# An antibody built around a lysine on a bacterial mRNA interferase

One lysine on this bacterial mRNA interferase sat where the antibody's heavy and light chains met, held by two acidic side chains and flanked by hydrophobic ones.

Target sequence: MNKPNRNPGQSPSPKRGEIYWVNLDPTVGSEIRKTRPCVVVSLTVINERRRTIVVVPLSSAGTPRPPLVIAIPSAGPGRTARIDQIRSVDKARLAKPHGMLDHADLNTVEHALRTVLGL

Starting antibody Fv: VH: EVQLVQSGAEVKKPGESLKISCKGSGYTSTYIIIGWVRQMPGKGLEWMGDIDLQRGSTTYSEKFKVQVTISADKSISTAYLQWSSLKASDTAMYYCAREYVKPYGISVYYFDYWGQGTLVTVSS VL: DIVMTQTPLSLSVTPGQPASISCRSSQSIHDSDEITFFHWYLQKPGQSPQLLIYKISNRASGVPDRFSGSGSGTDFTLKISRVEAEDVGVYYCSQVRGILHTFGQGTKVEIK

Folding the sequences together gives this model.
């Protein structure tokens, strides 16, 4: 039941659906760069146990193109999620919290992820 | 109600170290970000940086990132601003302020609650 | 490097008269893929600053309706429809671009 642990750090772990500013640099080619809002898509219980989390970058203003570019209005007018830019990031890349997607928008992102990944 | 209480005024000499504090109470949000703002005598406000009390993540103004260290002790809801070697030009009023983070939707990051200020005087 | 320029730097107003303060940003809030927000603060004599207007035009709790904010792009305005003695102080505009804050240099409002 119990096993020896290493404290994962003193910071509380990001929860699925939360939005943080994330430093995405350095990058190569067409990878989304800079510090941007990203939604956490990995499960909260997994985030609690690992140094890395999985995020989907959000973009200001853009034309939705499902399943790759998905509208997420609870993150603001014209905000989209860039599903094909999903990536693992170390928690050290996280800057300020920005908020949380509502349930409907998170479900939309989940559906798009399943489609893009062939699941 | 959120309240921010800062440590008392300080009179220091150049070259000395200093750590001032900002203790908060009354938080209703899980997101607690404390910013530091400098006001030199007779001058305007300057944002120095901020810290997420729960995560310890800091953001610094480019101007201040090598001049000060921002830290926190979340167990006592306290943020700190620290100098390793004070200069006369550090003489100023220093405010802490809570930076609002919206639980859902878009955060707009305004400073809605302010501490009373800590006057730091650095003179030989 | 964002610069916020306020005009005028000082304003002397007869009680009951209107006042208007302008703030100009060196970069438009509509430029760039960065999220940008604009706020106003008041620092009364001997006091800490206080939030006055957030997100361009929304009054903070307890702020009288004689205060209004407007603007877009690079140009923002704070108006006081009828200045009262308690409105004396220094008014600061502020921009948040991404996660970085910049204050204007301040506008001192006095009663004459």
């Amino acid at each position: 039941m119990n096993k020896p642990n290493r404290n994962p750090g003193q910071s509380p772990s990001p929860k699925r659906g939360e939005i943080y500013w994330v430093n995405l640099d350095p990058t190569v080619g067409s990878e989304i760069r800079k510090t941007r809002p990203c939604v956490v898509v990995s499960l909260t219980v997994i985030n609690e146990r690992r140094r890395t989390i999985v995020v989907v970058p959000l973009s200001s203003a853009g034309t939705p193109r499902p399943p790759l570019v998905i509208a997420i209005p609870s993150a603001g007018p014209g905000r989209t999620a860039r599903i094909d830019q999903i990536r693992s990031v170390d928690k050290a890349r996280l800057a300020k919290p920005h908020g949380m997607l509502d349930h409907a928008d998170l479900n939309t992102v989940e559906h798009a992820l399943r489609t893009v990944l062939g699941l | 109600e959120v309240q921010l209480v800062q440590s008392g005024a300080e009179v220091k000499k150049p070259g000395e170290s200093l750590k001032i504090s900002c203790k908060g109470s009354g938080y209703t949000s899980t997101y607690i970000i404390i910013g530091w703002v400098r006001q030199m005598p007779g001058k305007g406000l300057e944002w120095m940086g901020d810290i997420d009390l729960q995560r310890g993540s800091t953001t610094y103004s480019e101007k201040f990132k090598v001049q000060v260290t921002i830290s926190a002790d979340k167990s006592i809801s306290t943020a700190y601003l620290q100098w390793s070697s004070l200069k006369a030009s550090d003489t100023a009023m220093y405010y802490c302020a809570r930076e609002y983070v919206k639980p859902y939707g878009i955060s707009v990051y305004y400073f809605d609650y302010w501490g009373q200020g800590t006057l730091v005087t650095v003179s030989s | 490097d964002i610069v916020m320029t306020q005009t005028p730097l000082s304003l002397s107003v007869t009680p009951g008269q209107p006042a208007s303060i302008s703030c100009r940003s060196s970069q438009s809030i509509h430029d760039s893929d960065e999220i940008t927000f604009f706020h106003w603060y008041l620092q009364k004599p001997g006091q800490s600053p206080q939030l006055l207007i957030y997100k361009i035009s929304n009054r903070a709790s307890g702020v009288p309706d004689r205060f209004s904010g407007s603007g877009s792009g690079t140009d923002f305005t704070l108006k006081i429809s009828r200045v009262e003695a308690e409105d004396v102080g220094v008014y600061y505009c502020s921009q948040v671009r991404g996660i970085l804050h910049t204050f204007g240099q301040g506008t001192k409002v006095e009663i004459k």

That lysine was K96, part of a stretch running to M100 that lay against the heavy chain. Nearby, W21 faced the light chain. Target residues carry no prefix, H: and L: mark the antibody's chains, and numbering is sequential along each chain. Every structure and every effect on binding here came from computer prediction, and none was measured. Each round started from the baseline, the best design up to that point.

## The rim of K96 and W21

Round 1 combined H:E99L, L:I35Y and L:V96L. H:E99 had formed a salt bridge with K96, L:I35 had rested on W21 and R79, and L:V96 had made no lasting contact. Predicted binding held about level, so the baseline stayed. The salt bridge vanished while the tyrosine added P37, so either the bridge was dispensable or a gain offset its loss.

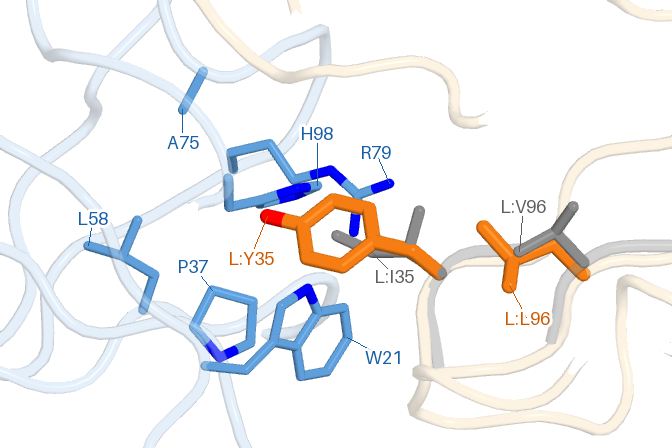
L:I35Y and L:V96L near W21, P37 and R79, with old side chains in gray, new ones in orange and target residues in blue. These views use one predicted model apiece and draw its polar contacts as dashes; a bond that most other predictions lack is treated as absent in the text.

Round 2 paired H:V101I with L:I99E. The valine had leaned on P97, while L:I99 had touched W21 and K96, also hydrogen-bonding to the lysine through its backbone. The pair was predicted to diminish binding sharply and was dropped. No reliable bound structure emerged, so contacts could not explain why.

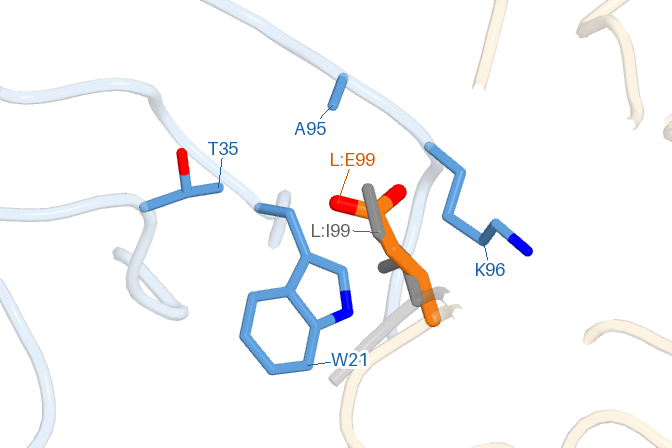
L:I99E beside W21, T35, A95 and K96.

Round 3 repeated H:V101I with L:I99D and H:S57N, at a serine that had grazed L94 and A95. This set was predicted to diminish binding and was discarded. The aspartate kept the isoleucine's contacts and paired with R6, and the asparagine reached P8 and G9, but H:I101 nearly lost P97. Both losing sets shared that isoleucine and an acid beside W21, and either could have been responsible.

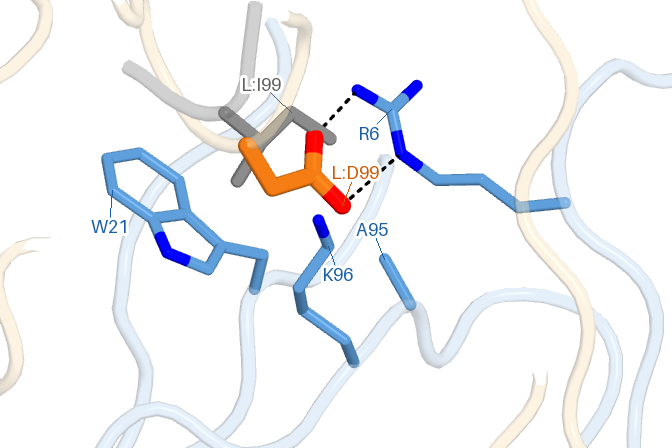
L:I99D with R6, W21, A95 and K96.

Round 4 brought H:Y31K, H:Y109E and L:I35F. H:Y31 had hydrogen-bonded to E18 and touched P97. H:Y109 had lain against K96 and H98, with hydrogen bonds to W21, H98 and the P97 backbone. Predicted binding hardly moved, and the baseline stood. The new lysine paired with E18, the glutamate preserved the bonds to W21 and H98, and the phenylalanine spread onto P37 and L58 through S60, perhaps offsetting lost tyrosine packing.

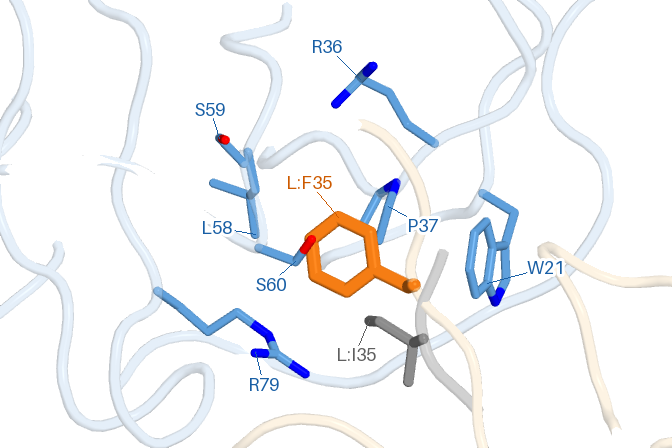
L:I35F among W21, P37, L58, S59, S60 and R79.

## The surfaces at P97 and P37

Round 5 put L:I35F together with H:D52F, where the aspartate had only brushed P97. The two were predicted to boost binding and became the baseline. H:F52 settled against P97, and L:F35 added P37 and S60 to its predecessor's contacts. Aromatic rings stack well on prolines, which plausibly helped, though neither mutation was tested alone.

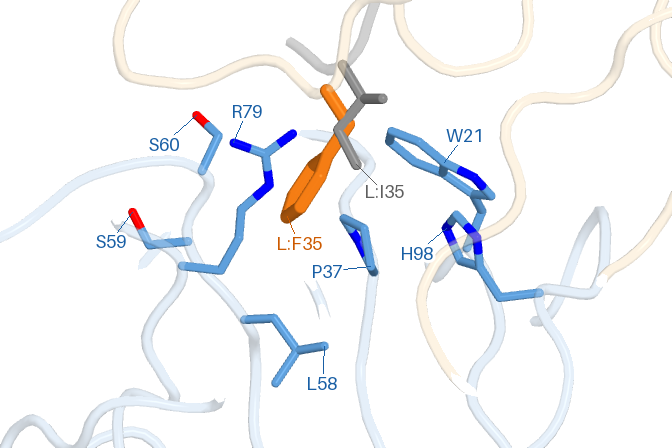
L:I35F with W21, P37, S60 and R79.

Round 6 replaced those rings on P97 and P37, through H:F52A and L:F35I. This was predicted to diminish binding greatly, so both phenylalanines stayed. The alanine made no stable contact, and the isoleucine gave up P37 and S60 while picking up H98. Smaller side chains apparently left these surfaces poorly covered.

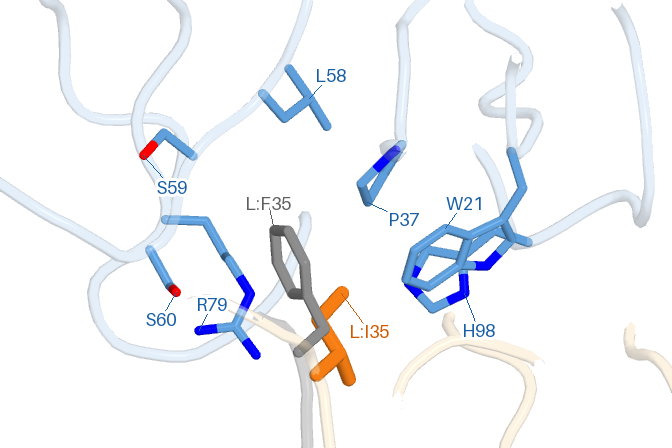
L:F35I near W21, P37, S60, R79 and H98.

Round 7 made L:S32T, L:D33L and L:I99L. The serine's backbone had bonded to S60, the aspartate had paired with R36, and the isoleucine had sat on W21 and K96. Binding was predicted to stay much the same, and nothing was kept. The R36 salt bridge and the backbone bond to K96 went, while the threonine gained A61, possibly in compensation.

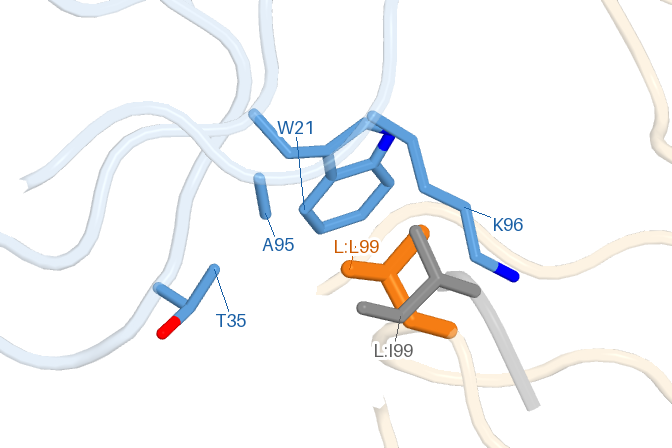
L:I99L next to W21, T35, A95 and K96.

## From S11 across to H98

Round 8 tried H:R55L and H:Y109R. H:R55 had rested on S11, and the tyrosine had spanned W21 and K96 through H98. The pair was predicted to diminish binding steeply and was rejected. The leucine moved to L94, while H:R109 lost the hydrogen bonds to W21 and H98 and placed a positive charge near K96, where repulsion probably added to the cost.

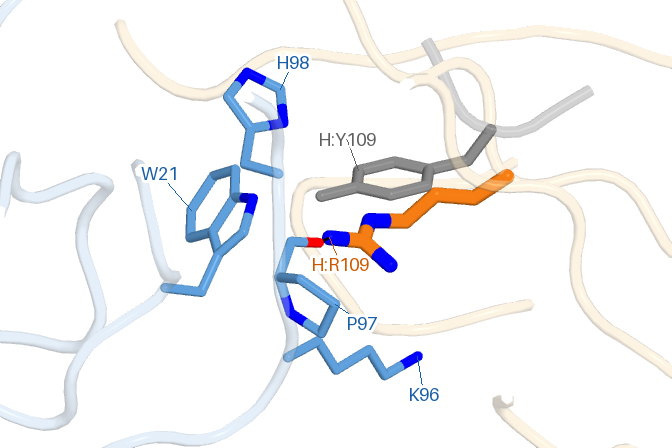
H:Y109R with W21, K96, P97 and H98.

Round 9 introduced hydroxyl groups with L:F35Y and L:I99T, both at residues touching W21. The predicted effect was neutral, leaving the baseline in place. The tyrosine traded S60 for H98 and a bond to the A75 backbone, and the threonine kept the isoleucine's contacts. Both sites seemed to accept some uncharged polarity.

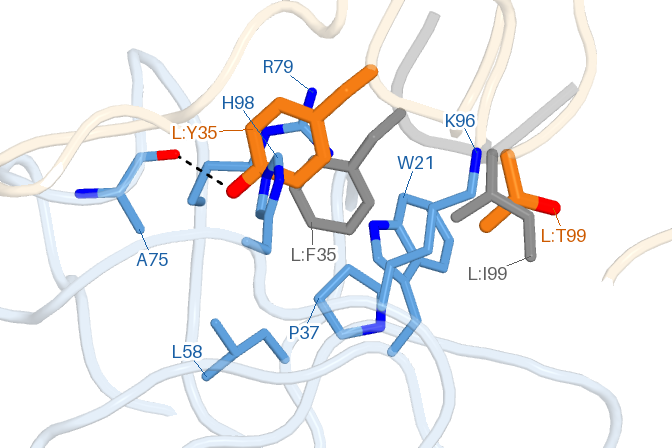
L:F35Y and L:I99T around W21, P37, A75, R79 and K96.

In round 10, H:F52M and H:R55K changed the residues lying on P97 and S11, respectively. These swaps were predicted to diminish binding substantially and were set aside. Methionine still reached P97, but lysine only skimmed S11, Y20 and L94. The flat ring or arginine's broad tip may have mattered, though the contacts did little to explain so large a drop.

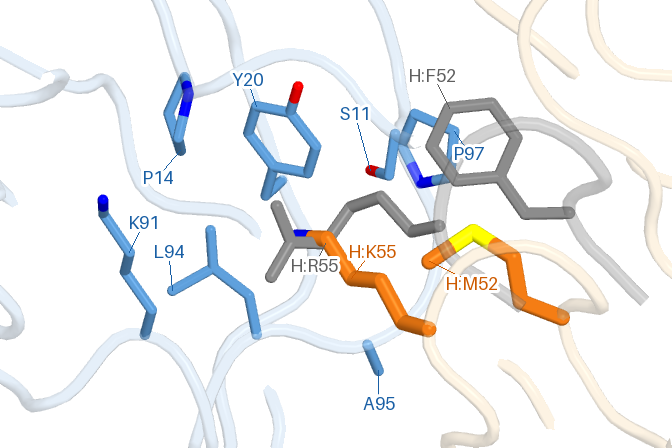
H:R55K and H:F52M near S11, Y20, L94 and P97.

Round 11 combined H:V101T, L:S32R and L:F35Q. In this baseline the valine had touched H98, the serine had bonded to S60, and the ring had covered W21, P37, S60 and R79. Predicted binding was essentially unchanged, and the baseline held. Most of those contacts faded, although the glutamine kept R79 and hydrogen-bonded to H98. An aromatic ring was evidently not the only workable choice there.

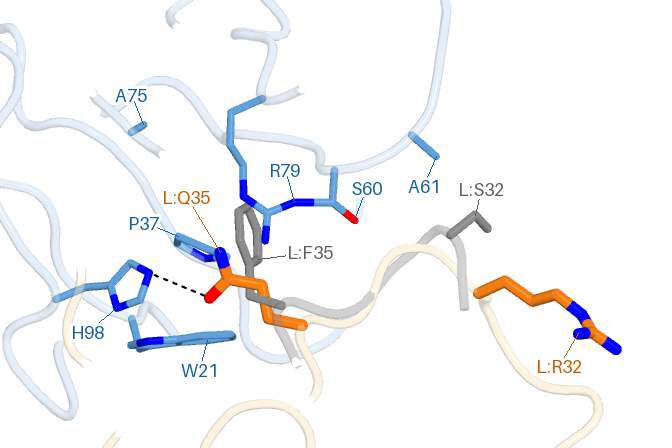
L:F35Q and L:S32R with W21, P37, S60, R79 and H98.

## The stretch from A95 to D102

Round 12 made H:D50W, H:P103F and H:Y104N. The aspartate had formed a salt bridge with K96, the proline had shared a backbone hydrogen bond with M100, and the tyrosine had leaned on M100. Together they were predicted to boost binding, and all three entered the baseline. The tryptophan lay against A95 and K96, and H:F52 also reached K96, while the other two mutated residues largely let go of M100. Covering the lysine's hydrocarbon stem while H:E99 still met its charge was a plausible source of the gain, but no variant isolated it.

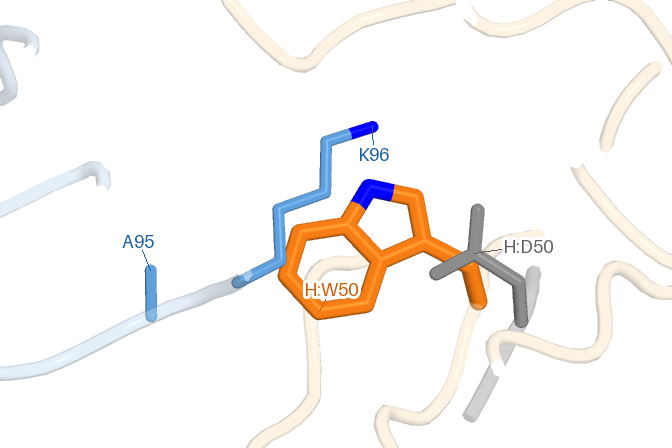
H:D50W beside A95 and K96.

Round 13 paired H:N104Y with H:I106G. The asparagine had no steady partner, and the isoleucine had rested on A75 and H98. The combination was predicted to boost binding and was carried forward. The restored tyrosine covered M100, L101 and D102. The H:F103 backbone now bonded to M100, and that of H:G105 switched from M100 to S74, suggesting that glycine's flexibility let the loop settle differently.

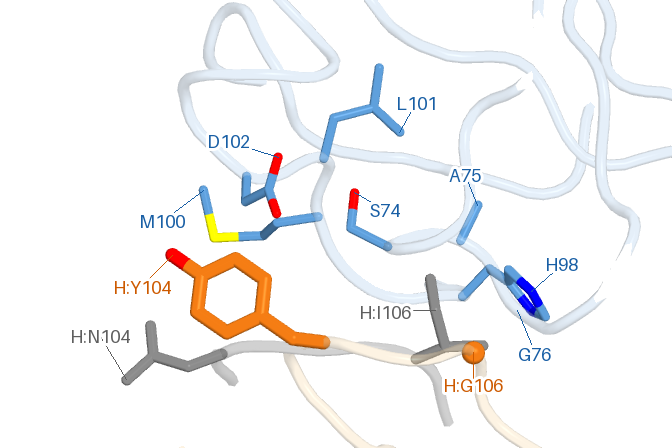
H:I106G and H:N104Y with S74, A75, H98, M100, L101 and D102.

## Between H98, W21 and R36

Round 14 tested H:Y31H and H:Y109W, at the tyrosines bonded to E18 and to W21, H98 and the P97 backbone. They were predicted to diminish binding severely, and both tyrosines were retained. The new rings preserved the packing but made none of those hydrogen bonds, and H:S107 lost its backbone pairing with H98. Aromatic bulk alone seemed insufficient.

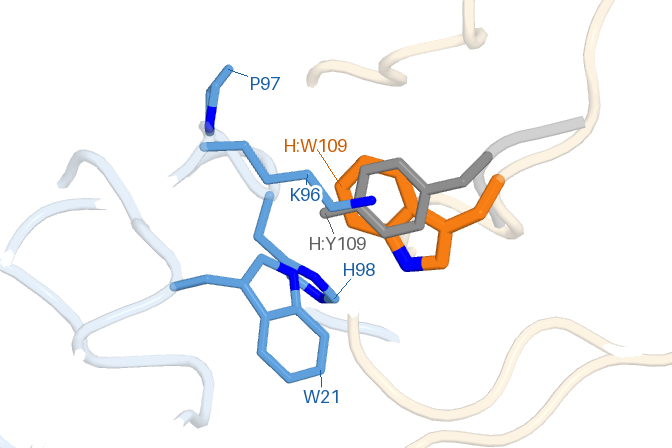
H:Y109W among W21, K96, P97 and H98.

Round 15 changed the same bridging tyrosine with H:Y109V and added H:G106Q, at a glycine that had lightly brushed S74 through G76 and H98. The pair was predicted to diminish binding and was not adopted. The glutamine found no partner and the valine scarcely reached K96, probably being too short and nonpolar to link W21 and H98.

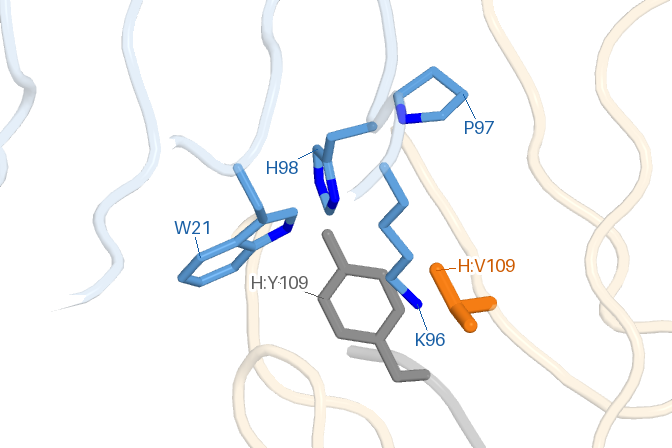
H:Y109V near W21, K96, P97 and H98.

Round 16 combined L:D33S and L:G98Y. The aspartate had by now added hydrogen bonds with S59 and S60 to its R36 salt bridge, while the glycine had only grazed W21 and K96. These mutations were predicted to diminish binding markedly, so the baseline remained. The serine managed just a backbone bond to R36, and the tyrosine engaged K34. Losing the aspartate's network or adding bulk at the glycine could each have hurt.

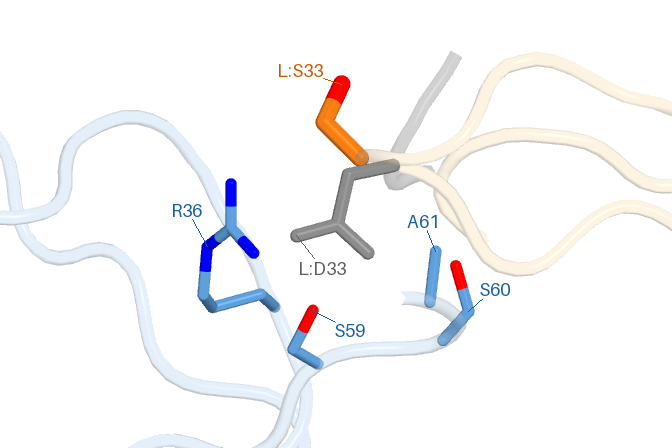
L:D33S with R36, S59, S60 and A61.

## The whole interface

The best design was the one from round 13, predicted to bind far better than the start. It carried H:D50W, H:D52F, H:P103F, H:I106G and L:I35F, with H:Y104 back in its original form, and its interface was modelled with confidence.

Final design: VH: EVQLVQSGAEVKKPGESLKISCKGSGYTSTYIIIGWVRQMPGKGLEWMGWIFLQRGSTTYSEKFKVQVTISADKSISTAYLQWSSLKASDTAMYYCAREYVKFYGGSVYYFDYWGQGTLVTVSS VL: DIVMTQTPLSLSVTPGQPASISCRSSQSIHDSDEFTFFHWYLQKPGQSPQLLIYKISNRASGVPDRFSGSGSGTDFTLKISRVEAEDVGVYYCSQVRGILHTFGQGTKVEIK

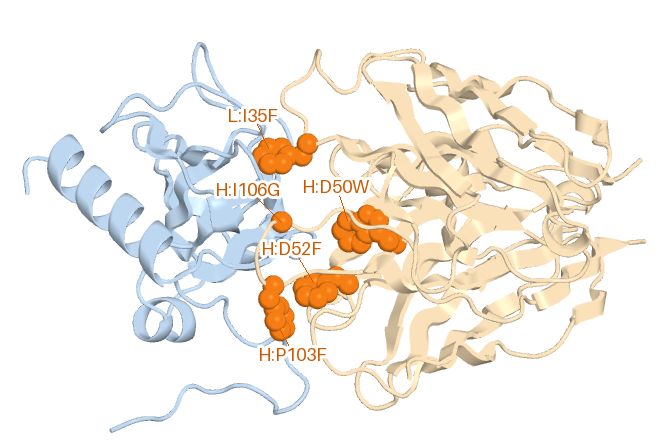
The whole final complex, with the target in pale blue, the antibody in pale orange and side chains that differ from the start as orange spheres.

The predictions favored aromatic cover over A95, K96 and P97, supplied by H:W50 and H:F52, with H:E99 left to meet the lysine's charge. They also favored L:F35 across W21 and P37, although tyrosine and glutamine were tolerated there in combination with other mutations. Along H98 to D102, the preferred loop joined backbone hydrogen bonds with H:Y104 for packing and H:G106 for flexibility.

At H:109, the predictions favored a side chain that hydrogen-bonded to both W21 and H98. Tyrosine did so, as did glutamate in a neutral round, whereas arginine, tryptophan and valine appeared only in losing designs. H:R55 near S11 looked worth keeping, and so did L:D33 once it engaged S59 and S60 as well as R36.

The changes to avoid were an acid at L:99, isoleucine at H:101, a positive charge beside K96 and loss of the ring at H:52. Each came bundled with other mutations, so these cautions reflect patterns in the predictions more than isolated effects.